# Designing a minibinder for a Blautia HPr family phosphocarrier protein

The target is an HPr family phosphocarrier protein from Blautia.

Target sequence: DRATRGIGNPTKFVIEPNIIVYTEKRGEKTMTVRKVQFESMDEVNRFLDVTEHFPFAVDLKRGSRTVNGKSILGVVSIGLGREMDFCAHVPELAPEITSSLGFCMR

Starting binder sequence: QTLAERSRGLSRNEKLSVVLKVFYKKAKEGMKDPEFRRSKGLREGLIEEIMKLAEEIFEEKFTERVRSDLRSALKAMMENMLE

Nothing here was measured: every structure and every effect on binding comes from a computational prediction.

## Binder position 24 and helix 5

The first variant is Y24->I/A73->H. In the starting binder, Y24 on helix 2 rests against the target's M41 and L80, and A73 on helix 5 against the target's L73. The double mutation is predicted to compromise affinity, and the starting design remains the running best. I24 keeps M41 but no longer reaches L80, while H73 meets the target's L73 and S77. Binder L70 picks up L73, but binder A76 loses the target's S77 and binder N80 loses G79. Helix 5 may be sitting differently, though the cost cannot be divided between the swaps.

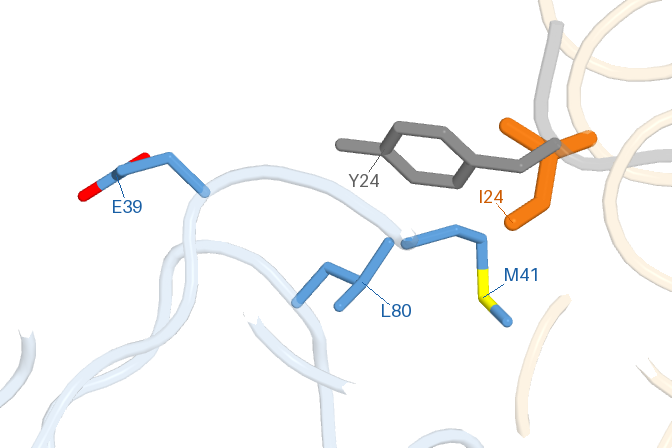
Y24->I beside the target's E39, M41 and L80, with the old side chain in gray, the new one in orange and target residues in blue. Each close-up shows one of several predicted models, with close polar atoms joined by dashes; the text goes by what most predictions agree on, which may be fewer bonds.

Y24->W puts a larger ring in place of the tyrosine that spans the target's M41 and L80. Swapping in tryptophan is expected to leave an equally good binder, so Y24 stays. W24 touches the same methionine and leucine, which suggests that this nonpolar patch has room for a bigger aromatic but offers it nothing extra.

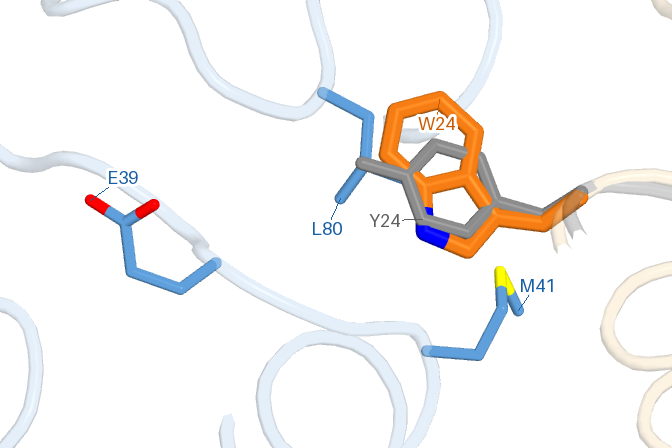
Y24->W near the target's E39, M41 and L80, with the old binder laid onto the new pose.

A76->G removes the methyl group with which binder helix 5 leans on the target's S77. In the model, this variant binds far less strongly than the running best. G76 only grazes the target's R65 and S77, and binder Y24 loses the target's M41. The methyl probably fills a small space between the proteins, and glycine may also loosen the helix, since its flexible backbone favors the unfolded state.

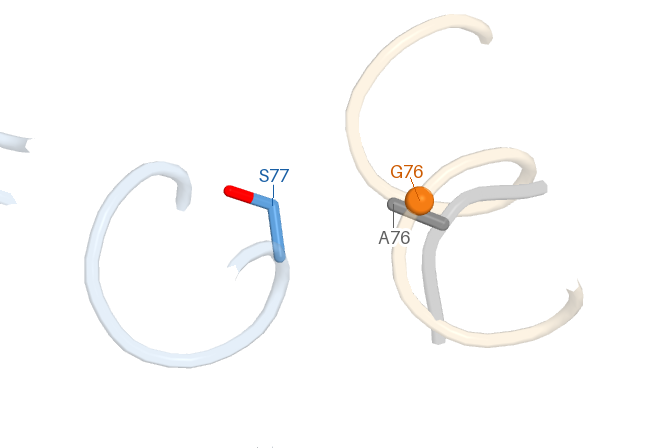
A76->G next to the target's S77.

M77->V/N80->Q changes two more helix 5 residues. Binder M77 lies against the target's V76. Binder N80 hydrogen bonds to the target's R62, R65 and S77 backbone, touches G79, and bonds through its own backbone to R82. The pair seems to diminish predicted affinity sharply. V77 still meets V76, but Q80 rests against G79 and R82 with none of the hydrogen bonds, and binder L20 loses the target's L73. Glutamine's extra carbon may carry the amide past its partners, although valine, a poor helix former, could share the blame.

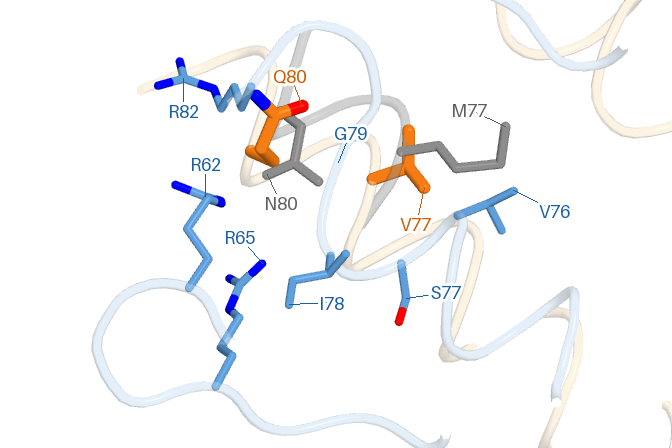
M77->V/N80->Q among the target's R62, R65, V76, S77, G79 and R82.

Y24->F takes only the hydroxyl from the binder ring that covers the target's M41 and L80. The mutation is predicted to compromise affinity severely. F24 retains L80 but loses M41, and binder L20 again comes away from the target's L73. Tyrosine and tryptophan both reach further than phenylalanine and carry a polar group, and either feature may matter. Neither shows a hydrogen bond to the target, however, so the contacts do not fully explain so large a drop.

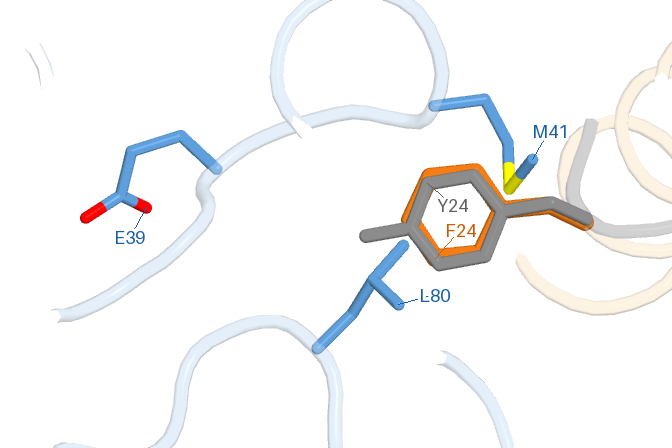
Y24->F with the target's E39, M41 and L80.

M77->L exchanges the binder methionine that sits on the target's V76 for another nonpolar residue of similar size. Swapping in leucine is expected to leave a much weaker binder. The complex can no longer be modelled with confidence, so there are no new contacts to read. One possibility is that the site needs methionine's slim, flexible chain, which would fit the poor showing of both variants with a branched residue here.

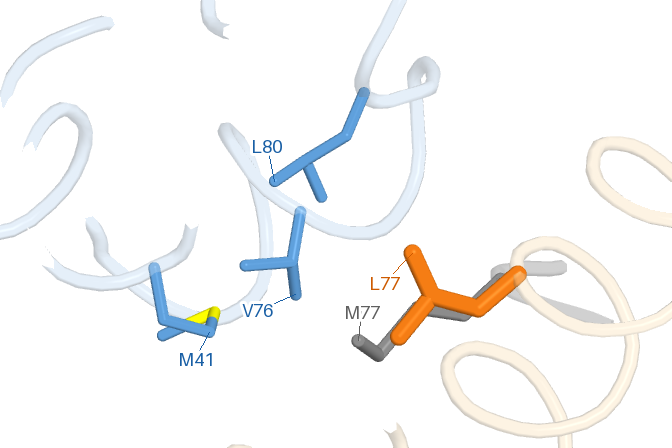
M77->L near the target's M41, V76 and L80.

## Around the target's I72 and L73

L16->W enlarges the leucine on binder helix 2 that covers the target's I72 and L73. This variant seems, by prediction, to bind about as strongly as the running best, and it is not kept. W16 covers the same nonpolar pair, while binder N80 gives up its hydrogen bonds to the target's R62 and S77 backbone. Position 16 apparently has room for bulk, and those particular bonds can lapse without an evident cost.

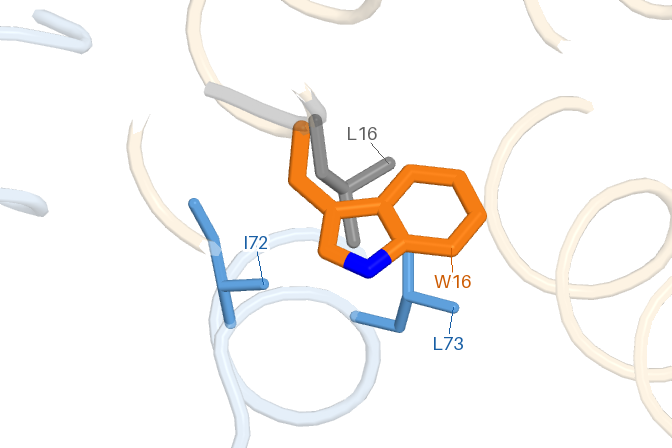
L16->W against the target's I72 and L73.

L16->F/A73->G alters both sides of the target's L73, which binder L16 and A73 share, with L16 also touching I72. Together the swaps seem to diminish modelled affinity greatly. F16 keeps I72 and L73, whereas G73 merely brushes the target's V76 and S77. Binder L20 loses L73, binder N80 loses its bonds to R62 and the S77 backbone, and binder N13 gains a hydrogen bond to the target's E52. Since tryptophan is accepted at 16, a glycine within helix 5 is the likelier cause, but neither swap is tested alone.

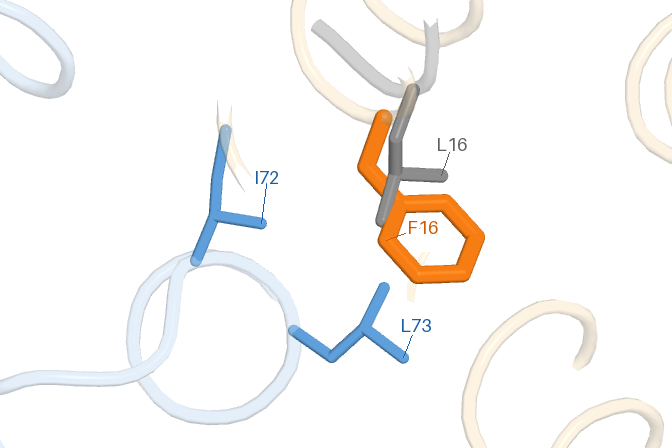
L16->F, one swap of the pair, beside the target's I72 and L73.

A73->M lengthens the small binder side chain that touches the target's L73. The mutation is predicted to compromise affinity heavily. No reliable placement of the binder emerges, leaving no contacts to explain the result. Methionine suits a leucine neighbor chemically, so the trouble may be one of fit where helix 5 runs close to the target. Size is unlikely to be the whole story, as the earlier histidine variant still docks.

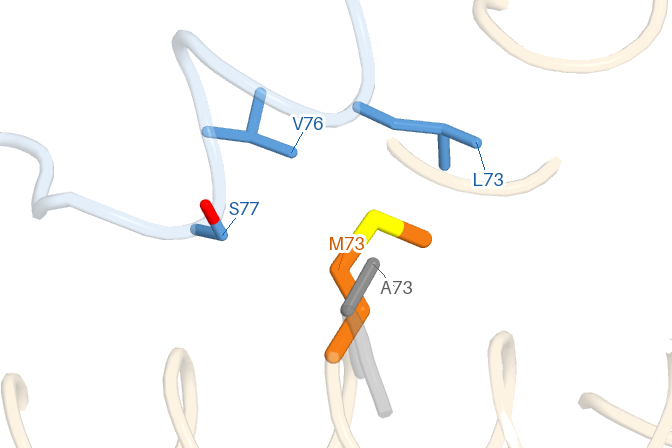
A73->M near the target's L73, V76 and S77.

N13->R changes a residue on binder helix 2 that makes no consistent contact with the target. Swapping in arginine is expected to leave a stronger binder, and this variant becomes the running best. R13 lays its long chain against the target's L48 and I72 and forms salt bridges with D49 and E52. The likely advantage is that arginine serves both halves of this site, with an aliphatic stem for the nonpolar residues and a positive tip for the acids. Binder Y24 loses the target's M41 along the way, so that contact is not indispensable.

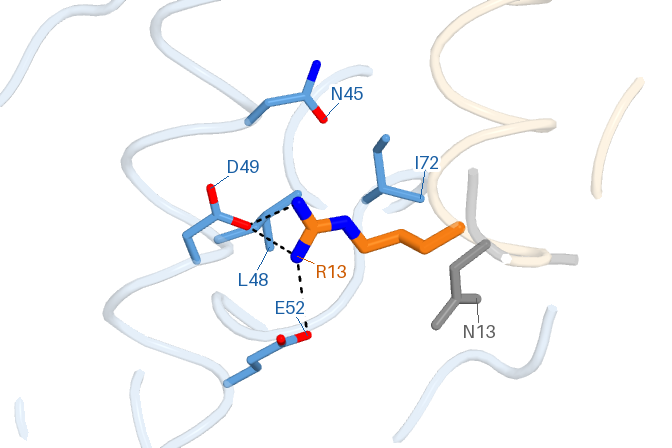
N13->R with the target's N45, L48, D49, E52 and I72.

## The central hydrophobic patch and its borders

L20->D/Y24->L is made with R13 in place. Binder L20 sits in the middle of the interface, among the target's M41, I72, L73 and V76, and binder Y24 now touches only L80. The variant is predicted to bind far less strongly than the running best. It yields no trustworthy model of the complex. Burying a carboxylate among nonpolar side chains strips it of water without offering a partner, which makes D20 the natural suspect, though losing the ring at 24 may also contribute.

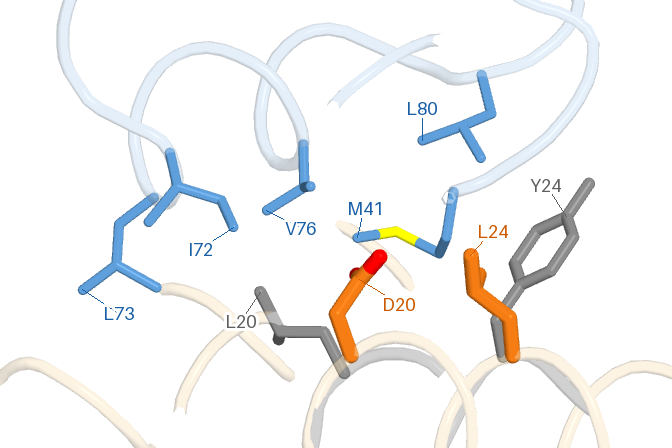
L20->D/Y24->L laid onto the earlier design's pose, with the target's M41, I72, L73, V76 and L80.

Y24->D/A73->D introduces acids where binder Y24 meets the target's L80 and binder A73 meets the target's L73. The pair seems to diminish computed affinity steeply. D24 hardly reaches L80, and D73 remains against L73. Each swap puts a charge beside a leucine, and aspartate is also a weak helix former, so either or both could be responsible.

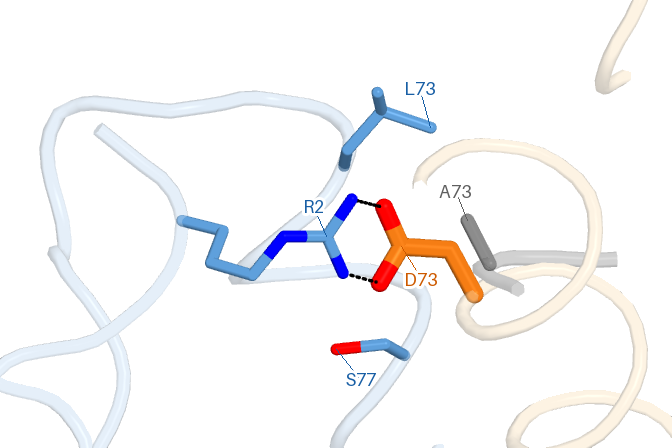
A73->D, one swap of the pair, with the target's R2, L73 and S77.

L20->F/N80->H places rings at two well-connected binder positions. L20 contacts the target's M41, I72, L73 and V76. In the running best, N80 hydrogen bonds to the target's R62 and the backbones of S77 and I78, touches G79, and bonds to R82 through its backbone. The double mutation is predicted to compromise affinity. F20 keeps all of leucine's partners, and H80 keeps the bonds to R62, S77 and I78 and now also leans on I78, but drops the bond to R82. Binder L16 and A73 both lose the target's L73, and binder E83 loses a salt bridge to R62. The bulkier residues may prop the proteins slightly apart, at the expense of their neighbors.

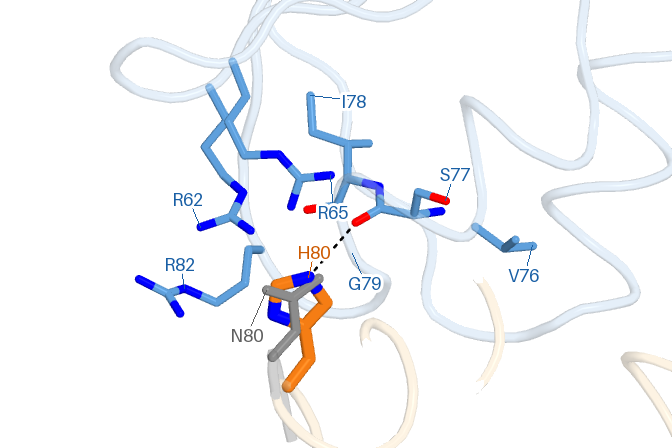
N80->H, one swap of the pair, among the target's R62, R65, S77, I78, G79 and R82.

R13->A/L16->I acts on adjacent turns of binder helix 2. R13 engages the target's L48, I72, D49 and E52, and L16 covers I72 and L73. Swapping in alanine and isoleucine is expected to leave a far weaker binder. A13 has no lasting contact and I16 only skims I72 and L73, although binder Y24 regains the target's M41. The lost salt bridges probably account for part of the drop. Isoleucine, which branches close to the backbone, may add to it by falling short of the surface that leucine and the aromatics reach.

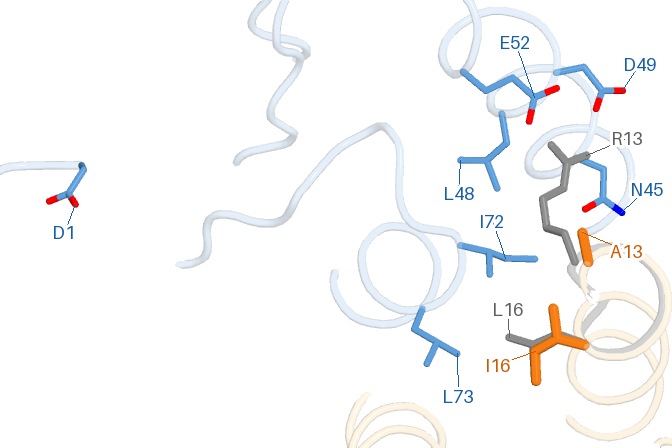
R13->A/L16->I with the target's N45, L48, D49, E52, I72 and L73.

## The periphery and the ends of the contact surface

K25->E/E59->G changes binder K25, on helix 2, and binder E59, in a loop, neither of which holds a contact with the target. In the model, the variant binds more strongly than the running best, and both swaps are carried forward. E25 and G59 stay out of the interface too. Binder R13 gains hydrogen bonding to the target's N45, and binder Y24 again touches M41 as well as L80. The contacts do not show how the swaps act. A shift in the binder's surface charge or a more accommodating loop might settle helix 2, but neither swap can be credited separately.

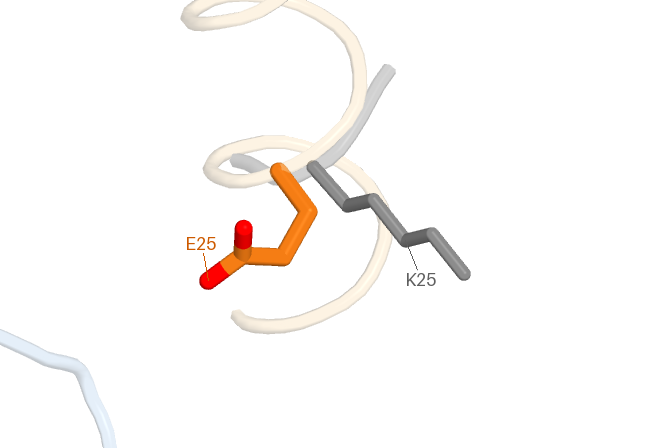
K25->E, one swap of the pair, with no target residue close enough to be drawn.

Y24->W returns on this new background, where the binder's tyrosine spans the target's M41 and L80. The swap seems to leave predicted affinity intact, and Y24 is retained. This time W24 contacts only L80. A large ring over L80 appears to be adequate even without M41, so losing M41 is unlikely to be the sole reason for the earlier phenylalanine result.

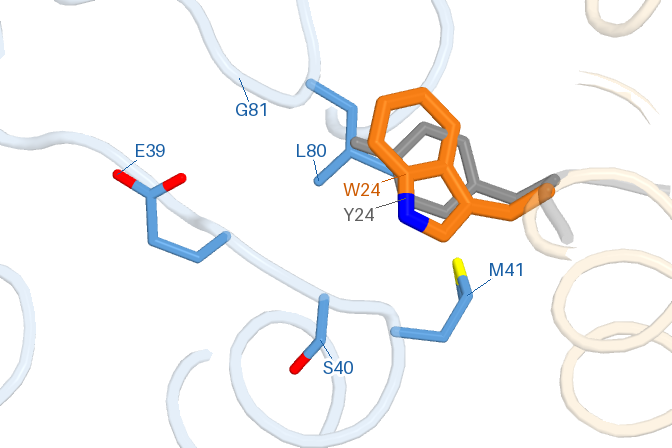
Y24->W near the target's E39, S40, M41, L80 and G81.

R13->N/L16->W restores the original residue at binder position 13 and enlarges position 16. R13 currently bonds to the side chain and backbone of the target's N45, lies along L48 and I72, and pairs with D49 and E52, while L16 covers I72 and L73. The double mutation is predicted to compromise affinity. N13 makes only glancing contact with E52, and W16 keeps I72 and L73. Because L16->W was neutral on the starting design, the loss most likely comes from giving up arginine's reach and charge.

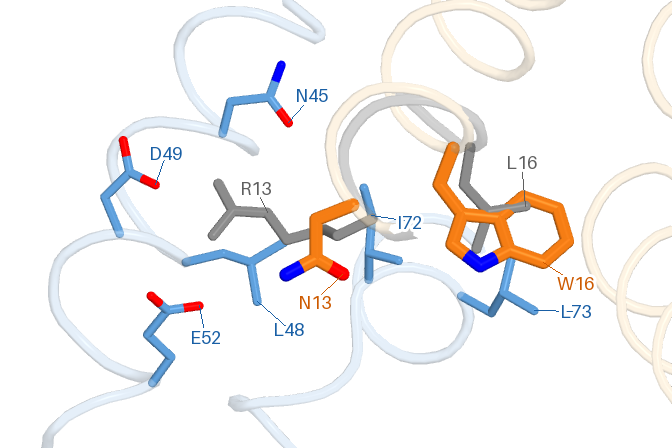
R13->N/L16->W with the target's N45, L48, D49, E52, I72 and L73.

E83->D shortens the binder's C-terminal residue, which forms salt bridges with the target's R62 and R82. Swapping in aspartate is expected to leave an equally good binder, so E83 stays. D83 loses the salt bridges and holds R82 through a backbone hydrogen bond. Charge pairs at a mobile, water-exposed chain end often contribute little, and the negative charge is still present near the arginines.

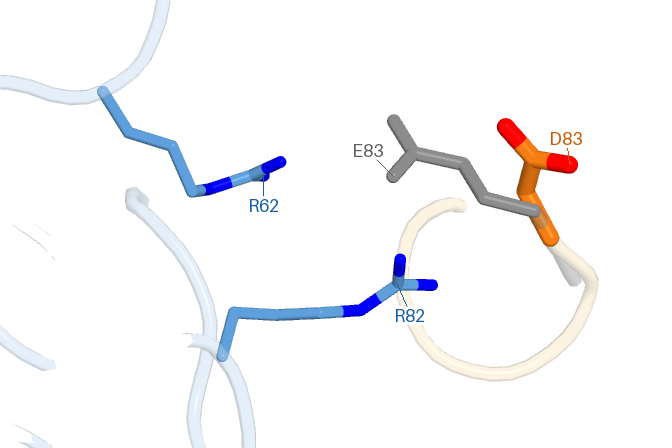
E83->D beside the target's R62 and R82.

D69->N/A73->Y changes two residues on binder helix 5, where D69 just brushes the target's L73 and A73 rests against it. This variant is predicted to bind less strongly than the running best. N69 remains at the margin of L73, and Y73 contacts the target's L73 and S77. Binder L20 loses L73 and binder A76 loses S77. The latter also happens with histidine at 73, suggesting that a ring here displaces its neighbors, though an effect of removing the charge at 69 cannot be excluded.

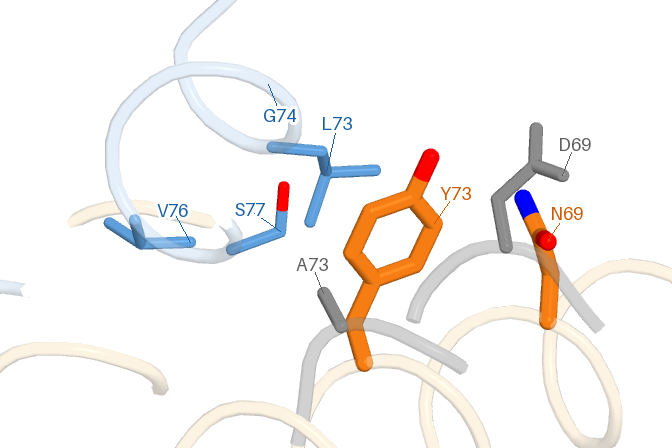
D69->N/A73->Y near the target's L73, G74, V76 and S77.

## The resulting complex

The best design overall carries N13->R/K25->E/E59->G. It is predicted to bind far more strongly than the starting design, and its interface is modelled with confidence.

Final binder sequence: QTLAERSRGLSRREKLSVVLKVFYEKAKEGMKDPEFRRSKGLREGLIEEIMKLAEEIFGEKFTERVRSDLRSALKAMMENMLE

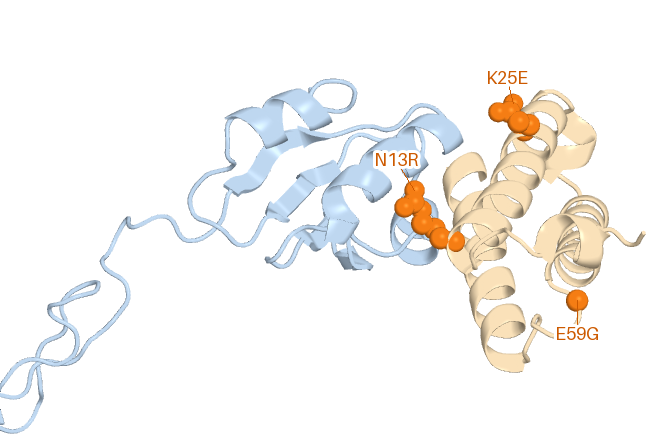
The whole final complex, with the target in pale blue, the binder in pale orange and the side chains that differ from the start as orange spheres.

## What this target wants from a binder

The predictions favor a nonpolar face over the target's M41, I72, L73, V76 and L80. Binder L20 sits at its center, and the paired swaps that put aspartate or phenylalanine there both lower predicted affinity. Position 16 accepts leucine or tryptophan. Position 24 accepts tyrosine or tryptophan, but not the seemingly conservative phenylalanine.

Beside that patch, the models favor a long, positive side chain at binder position 13, where arginine crosses the target's L48 and I72 to reach D49 and E52 and can also bond to N45. This is the only swap that raises predicted affinity on its own. Binder S17 and K21 complete this edge by pairing with the target's N45 and D42, although neither is varied. E25 and G59 are favored as a pair, for reasons the contacts leave open.

On binder helix 5, the predictions favor alanine at 73 and 76 and methionine at 77, close against the target's L73, S77 and V76. Asparagine at 80 suits the target's R62, R65 and the backbone of S77 and I78, though its replacements are tested only alongside other swaps. Either acid serves at 83. The changes to avoid, on this computed evidence, are glycine or added bulk at the helix 5 alanines, branched residues at 77, and acids facing the target's nonpolar patch.